# A minibinder against a Neisseria Imm33 domain protein

The target is an immunity protein Imm33 domain-containing protein from Neisseria, possibly a single domain of it: MSQCGSDVSNIFDYDAFPEDDLLVKDTPVGWYAIVSHKIIKEGLPIRFMYREHQGNLPFDSGWRVFSGTEDDEYSNNPDNFSFHSLTRLTHYQADVGELFWADIGSVFEKKEGEDCFSPVADWSPLDFEE

The starting binder has 86 residues: PPKYLSSEIILRIFLLIAIRAIIAIGGVDPEKILDLTEEEEERIAEKAKEPGDEELVETFIYILKQGDENIRKLARRVIEMIIEEQ

Backbone model:
């Protein structure tokens, strides 16, 4: 959890590399996150992510990944989200790769102007699943 | 912080992606998605270009075969939405 991303411009060419050619370290392979289209289609950096129980979907890591600007209306529209592999997300923004190992219930935020993710206190996805 | 994604929204995200993948890969009429034969299901899964696409197709077929009426109702709503977008 020691590396931070400071420049994401070259990572925005997300579709330039087939997944099988991606070389990433310290990230789980074969798992997928739900990712806001503000990231993968609009190119915004990842600034908020949390992990919850996967439910019944076998490839779902439980990670939900956001730019931090999604409002309730945006988040209630399934057309605004897609599944993407953790390795593709790590290629997109390298500093998230080590975070994907965190336990269910983990919440991370990178505030605007900050170089590193910090844990978020007093926010729990587990309270919302009950 | 962004709104928490409910379990229903997560299932709808999965269904939307899987159904669109099935349509794109198999050339299937959206109205036929819930009535695919076993041969059609196998053909579509074998045509998947990406490893993630094959897993999406296989998981969708598995979930529908479980016979859960709620999942089938949600899938029908997603199909109707896709048809209306065309």
């Amino acid at each position: 959890m020691s590396q931070c991303g400071s420049d994401v411009s070259n990572i925005f060419d997300y579709d330039a590399f087939p997944e099988d050619d991606l070389l990433v370290k310290d990230t789980p392979v074969g798992w997928y996150a739900i990712v806001s289209h503000k990231i993968i289609k609009e190119g915004l950096p990842i600034r908020f992510m949390y992990r919850e129980h996967q439910g019944n979907l076998p490839f779902d890591s439980g990670w939900r990944v956001f730019s931090g600007t999604e409002d309730d209306e945006y988040s209630n529209n399934p057309d605004n989200f897609s599944f993407h592999s953790l390795t593709r997300l790590t290629h997109y923004q390298a500093d998230v790769g080590e975070l994907f190992w965190a336990d269910i219930g983990s919440v991370f935020e990178k505030k605007e102007g900050e170089d590193c993710f910090s844990p978020v206190a007093d926010w729990s996805p587990l309270d919302f699943e009950e | 912080p962004p709104k928490y994604l409910s379990s229903e929204i997560i299932l709808r995200i999965f269904l939307l992606i899987a159904i669109r993948a099935i349509i794109a890969i198999g050339g299937v009429d959206p109205e036929k998605i819930l009535d695919l034969t076993e041969e059609e299901e196998e053909r579509i899964a074998e045509k998947a270009k990406e490893p993630g696409d094959e897993e999406l197709v296989e998981t969708f077929i598995y979930i529908l075969k479980q016979g859960d009426e709620n999942i089938r109702k949600l899938a029908r709503r997603v199909i109707e939405m896709i048809i209306e977008e065309q």

The site is rich in aromatic side chains. The binder's N-terminal loop lies along target Phe48, Tyr50, Phe66, Trp123 and Phe128. Its first helix crosses target Ile34, Pro78, Phe81 and Phe83 and forms a salt bridge with Asp79, while its third helix meets a target loop at Phe59.

None of these binders has been made or tested, and all structures and binding effects are computed. Each mutant derives from the running best, initially the starting binder.

## Arginine in place of Tyr4

The predicted verdict on this substitution is essentially unchanged binding. Binder Tyr4 rests against target Tyr50, Trp123, Pro125 and Phe128 and hydrogen-bonds to Glu52. Arginine keeps that packing, forms salt bridges with target Glu52 and Glu130, and hydrogen-bonds to the Phe128 backbone. The cost of desolvating a charge may offset these additions. Tyrosine stays.

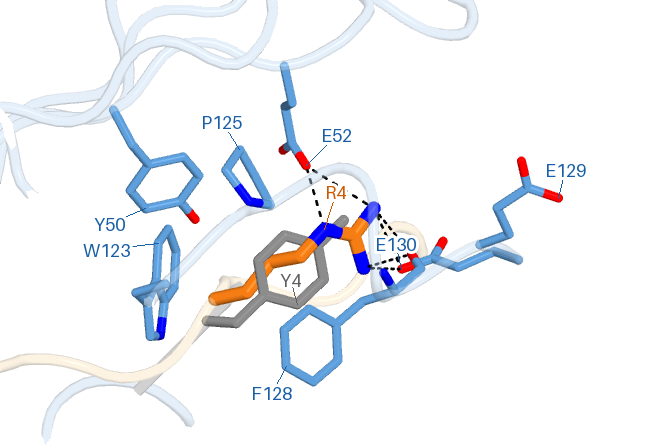
Arginine (orange) in place of binder Tyr4 (gray), with target residues (blue) including Tyr50, Glu52, Trp123, Phe128 and Glu130. The close-ups each come from a single predicted structure, whose polar contacts are dashed; the discussion ignores those that don't recur across predictions.

## Aspartate in place of Thr59

One would expect this mutant to bind far more weakly than the running best. Binder Thr59 only grazes target Leu57, Pro58 and Phe59. Aspartate hydrogen-bonds to target Tyr32, but the binder shifts, and its Tyr4, Leu16 and Ile17 lose contacts with target Glu52, Asp79 and Ser82, respectively. A carboxylate probably sits poorly beside this nonpolar loop. Threonine is retained.

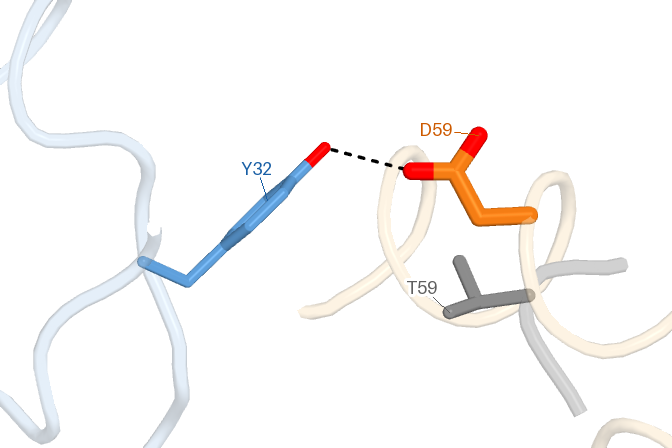
Aspartate in place of binder Thr59 near target Tyr32, with the old binder laid onto the new pose.

## Methionine in place of Leu5

Next to the running best, this mutant is predicted to bind worse. Binder Leu5 nestles against target Phe66, Ser75 and Phe81, its backbone hydrogen-bonded to Tyr50. Methionine preserves the bond and both aromatic contacts, exchanging Ser75 for Ile34. The contacts alone say little, but a flexible, unbranched chain may fill the pocket less snugly. Leucine remains.

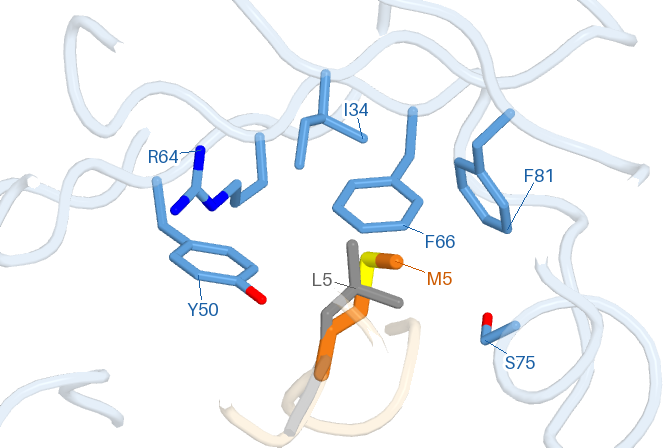
Methionine in place of binder Leu5, among target Ile34, Tyr50, Phe66, Ser75 and Phe81.

## Valine in place of Leu56

Modeling suggests that the binder retains about the same affinity upon this substitution. Both leucine and valine touch target Phe59, so the shorter side chain seems sufficient here. Binder Ile9 and Leu16 also pick up contacts with target Pro78, to no evident benefit. The substitution is not adopted.

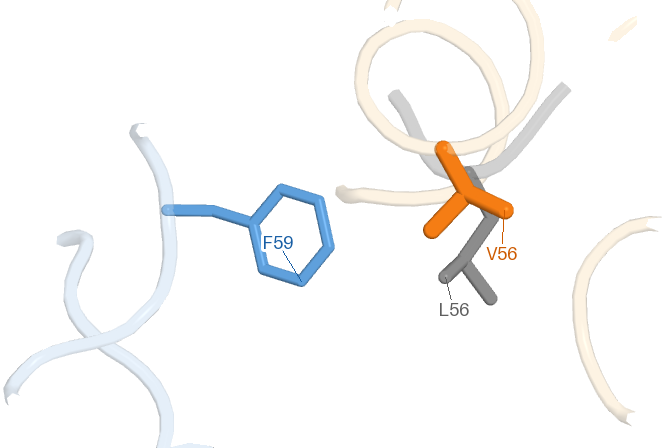
Valine in place of binder Leu56, beside target Phe59.

## Glutamine in place of Leu5

Against the target, this mutant performs far worse than the running best in the prediction. No reliable bound arrangement emerges, so its contacts cannot be described. Glutamine would bring a polar amide to where leucine meets target Phe66 and Phe81, probably shedding water without finding adequate hydrogen-bond partners. Leucine is kept.

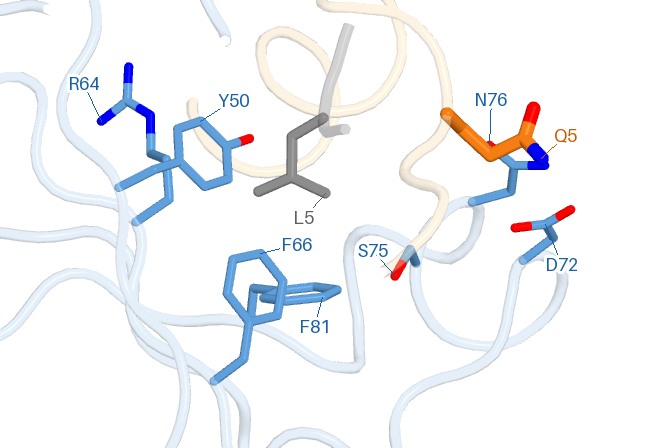
Glutamine in place of binder Leu5, laid onto the earlier design's pose near target Tyr50, Phe66 and Phe81.

## Valine in place of Ile13

With this substitution, predicted binding moves downward. Binder Ile13 spans target Ile34, Pro78, Phe81 and Phe83. Valine, one carbon smaller, keeps the two rings and adds Ser82 but misses Ile34 and Pro78. The binder repositions, gaining some contacts while its Tyr4 leaves target Phe128 and its Phe14 leaves target Phe59. Valine probably underfills the site, and isoleucine stays.

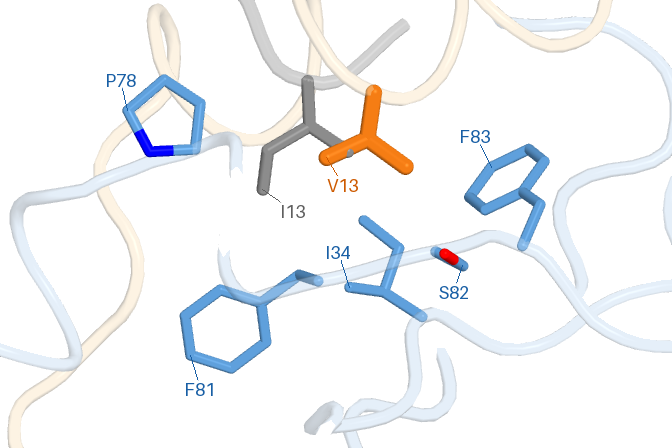
Valine in place of binder Ile13, with target Ile34, Pro78, Phe81, Ser82 and Phe83.

## Isoleucine in place of Glu55

The computed verdict on this substitution is improved binding. Binder Glu55 lies against target Phe59 without forming a salt bridge. Isoleucine keeps that contact and reaches target Tyr32, while binder Leu5 gains target Ile34. A hydrocarbon plausibly suits these rings better than a carboxylate, and removing a negative charge may also help against an acidic target. This mutant becomes the running best, and Ile55 is carried forward.

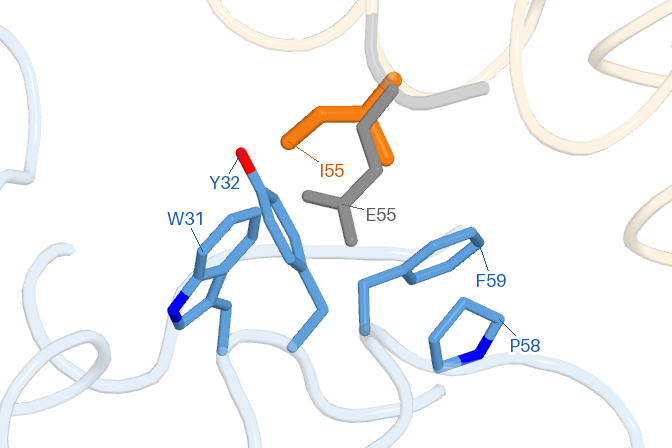
Isoleucine in place of binder Glu55, with target Trp31, Tyr32, Pro58 and Phe59.

## Alanine in place of Phe14

One would expect this mutant to hold the target more weakly than the running best. The ring of binder Phe14 lies against target Leu57 and Phe59, whereas alanine only brushes Leu57. The loss of buried nonpolar surface is the likely cause, and phenylalanine is retained.

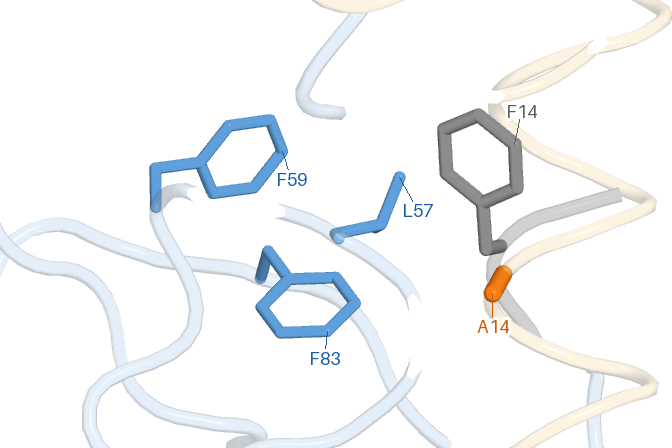
Alanine in place of binder Phe14, facing target Leu57, Phe59 and Phe83.

## Glycine in place of Ser6

Next to the running best, this mutant binds about equally well in the model. Neither serine nor glycine makes a lasting target contact. Nearby, binder Lys3 gains a salt bridge with target Asp72, while binder Leu5 loses target Ile34 and Arg64. These changes may cancel, or may simply matter little. Serine stays.

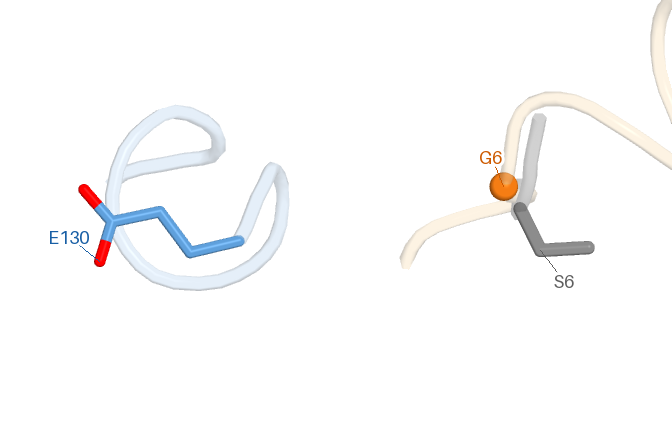
Glycine in place of binder Ser6, with target Glu130.

## Threonine in place of Ile13

Modeling suggests a large loss of affinity upon this substitution. Of isoleucine's target partners, Ile34, Pro78, Phe81 and Phe83, threonine keeps only Phe81. The binding geometry changes, and binder Tyr4 again leaves target Phe128. Threonine resembles valine in shape, so its steeper penalty probably reflects a hydroxyl group in nonpolar surroundings. Isoleucine remains.

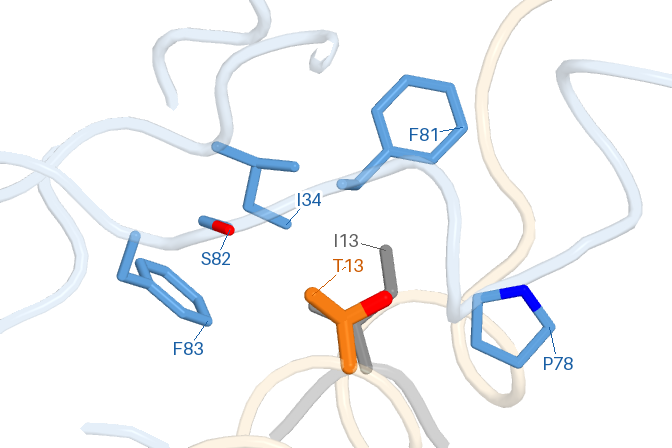
Threonine in place of binder Ile13, with target Ile34, Pro78, Phe81 and Phe83.

## Methionine in place of Ile13

Against the target, this mutant is predicted to perform far worse than the running best. Methionine touches the same target residues as isoleucine, Ile34, Pro78, Phe81 and Phe83, so the contacts do not explain the decline. Together with valine and threonine, it suggests that the site needs isoleucine's size and branched shape as well as its nonpolar character. Isoleucine is kept.

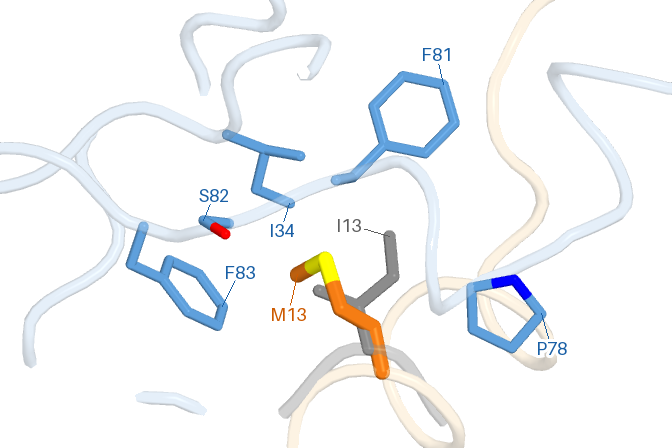
Methionine in place of binder Ile13, among target Ile34, Pro78, Phe81 and Phe83.

## Isoleucine in place of Leu5

With this substitution, predicted binding stays about level. Isoleucine gives up leucine's contacts with target Ile34, Arg64 and Ser75, but holds Phe66, Phe81 and the backbone hydrogen bond to Tyr50. Since methionine holds these too and fares worse, a compact, branched hydrocarbon against the two rings appears to be what counts. The running best keeps leucine.

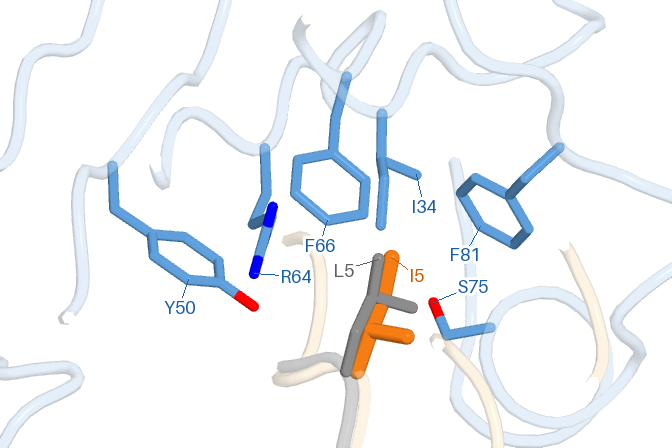
Isoleucine in place of binder Leu5, with target Ile34, Tyr50, Arg64, Phe66, Ser75 and Phe81.

## Tyrosine in place of Leu5

The predicted verdict on this substitution is greatly reduced binding. The mutant settles into no dependable pose. The pocket at target Phe66 and Phe81 accepts leucine or isoleucine, and a rigid ring tipped with a hydroxyl is probably too bulky for it, despite the aromatic lining. Leucine stays.

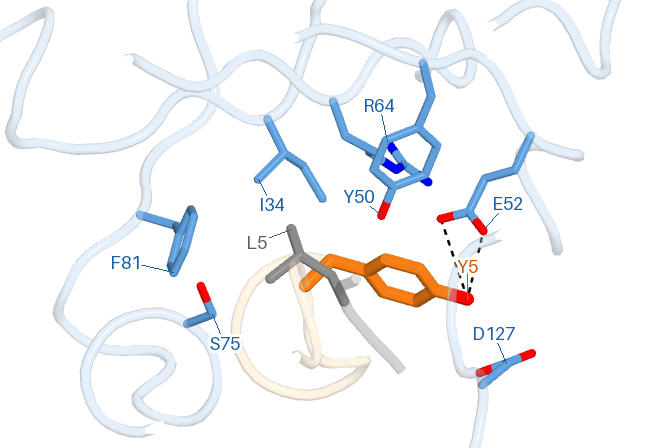
Tyrosine in place of binder Leu5, with target residues including Ile34, Tyr50, Arg64 and Phe81.

## Aspartate in place of Ile10

One would expect this mutant to bind much more weakly than the running best. Binder Ile10 leans on target Ile34, and with aspartate the complex cannot be modeled with confidence. Although target Arg64 is nearby, so are the acidic Glu52 and Asp60. Charge repulsion, lost nonpolar packing and aspartate's poor fit in helices could all contribute. Isoleucine is retained.

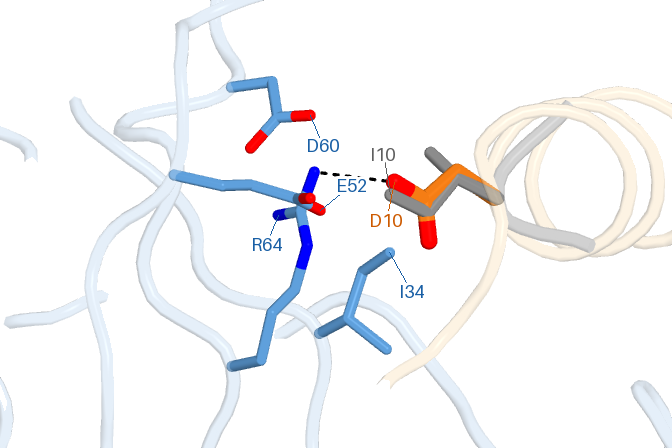
Aspartate in place of binder Ile10, with target Ile34, Glu52, Asp60 and Arg64.

## Proline in place of Lys3

Next to the running best, this mutant is predicted to bind better. Binder Lys3 lies along target Phe48, Phe66 and Gly68. Proline keeps only the two phenylalanines, and binder Ile13 loses target Ile34, so added contacts are not the explanation. Proline's ring suits aromatic faces and may stiffen the loop in its bound shape. This mutant becomes the running best, carrying Pro3 alongside Ile55.

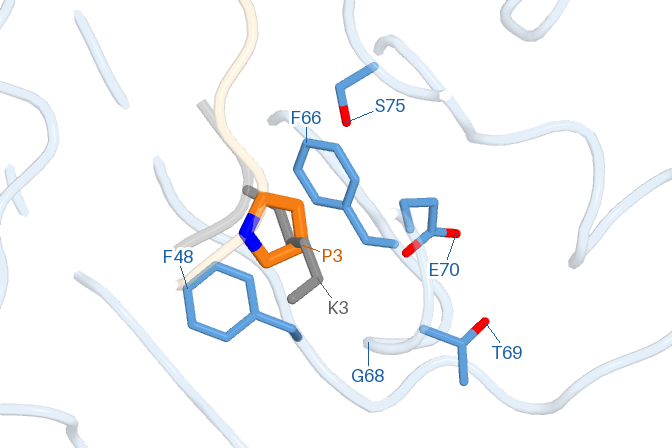
Proline in place of binder Lys3, with target residues including Phe48, Phe66 and Gly68.

## Lysine in place of Glu38

Modeling suggests that the binder loses much of its affinity upon this substitution. Neither side chain, in the binder's second helix, has a persistent target contact. Even so, the binder moves: its Leu16 leaves target Asp79 and its Leu56 gains target Phe59. The contacts offer no direct cause, though the charge reversal may disturb the binder's own fold. Glutamate stays.

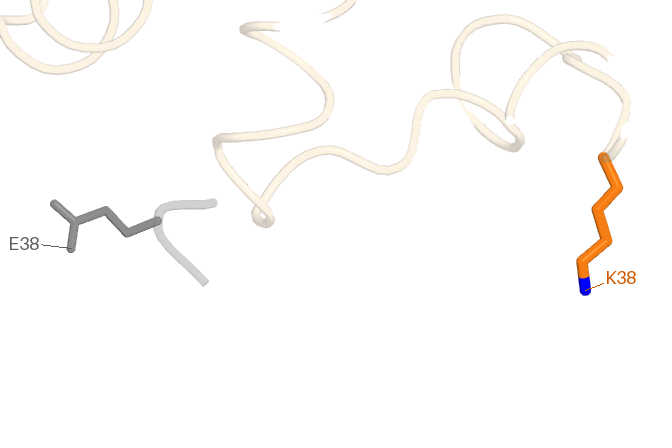
Lysine in place of binder Glu38, with the old binder laid onto the new pose and no target residue close enough to draw.

## Leucine in place of Ile63

Against the target, this mutant performs on par with the running best in the prediction. Both isomers only skim target Asn56 and Leu57, so the position of the branch probably matters little at this edge of the interface. Isoleucine remains.

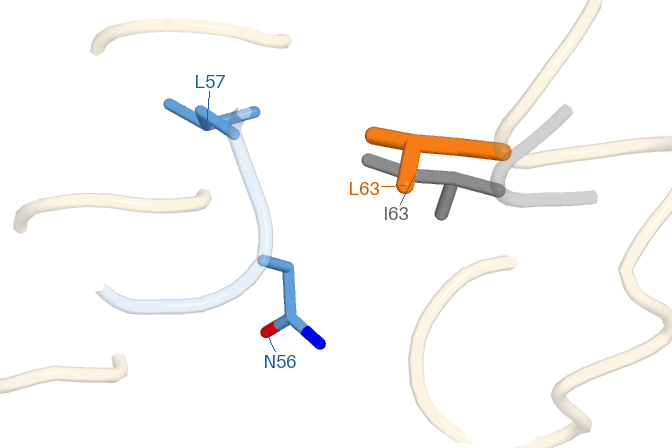
Leucine in place of binder Ile63, near target Asn56 and Leu57.

## The resulting design

The best design overall carries isoleucine in place of Glu55 and proline in place of Lys3: PPPYLSSEIILRIFLLIAIRAIIAIGGVDPEKILDLTEEEEERIAEKAKEPGDEILVETFIYILKQGDENIRKLARRVIEMIIEEQ

It is predicted to bind far better than the starting binder, and its interface is modeled with confidence. In this model, binder Pro3 rests on target Phe48 and Phe66, and binder Ile55 on target Phe59, without the Tyr32 contact seen earlier.

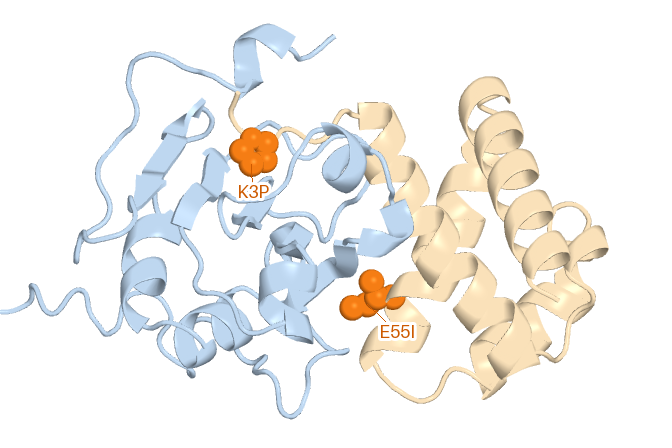
The whole final complex, with the target pale blue, the binder pale orange and the side chains that differ from the start as orange spheres.

## What this target wants from a binder

The predictions favor well-fitted nonpolar side chains against the target's aromatic surface. In the binder's N-terminal loop, that means proline at position 3 and leucine or isoleucine at position 5, against target Phe66 and Phe81, with a backbone hydrogen bond to Tyr50. Position 4 accepts tyrosine or arginine along target Trp123 and Phe128.

In the first helix, the predictions favor isoleucine at position 10, isoleucine above every alternative tried at position 13, and a large nonpolar group such as phenylalanine at position 14. The salt bridge from binder Arg20 to target Asp79 persists, though its contribution is untested. In the third helix, isoleucine is preferred to glutamate at position 55, beside target Phe59, while positions 56 and 63 tolerate conservative changes.

The predictions disfavor polar groups or methionine at binder positions 5 and 13, a bulky ring at 5, smaller side chains at 13 and 14, aspartate at 10 or 59, and lysine at 38, even though that position lies away from the target.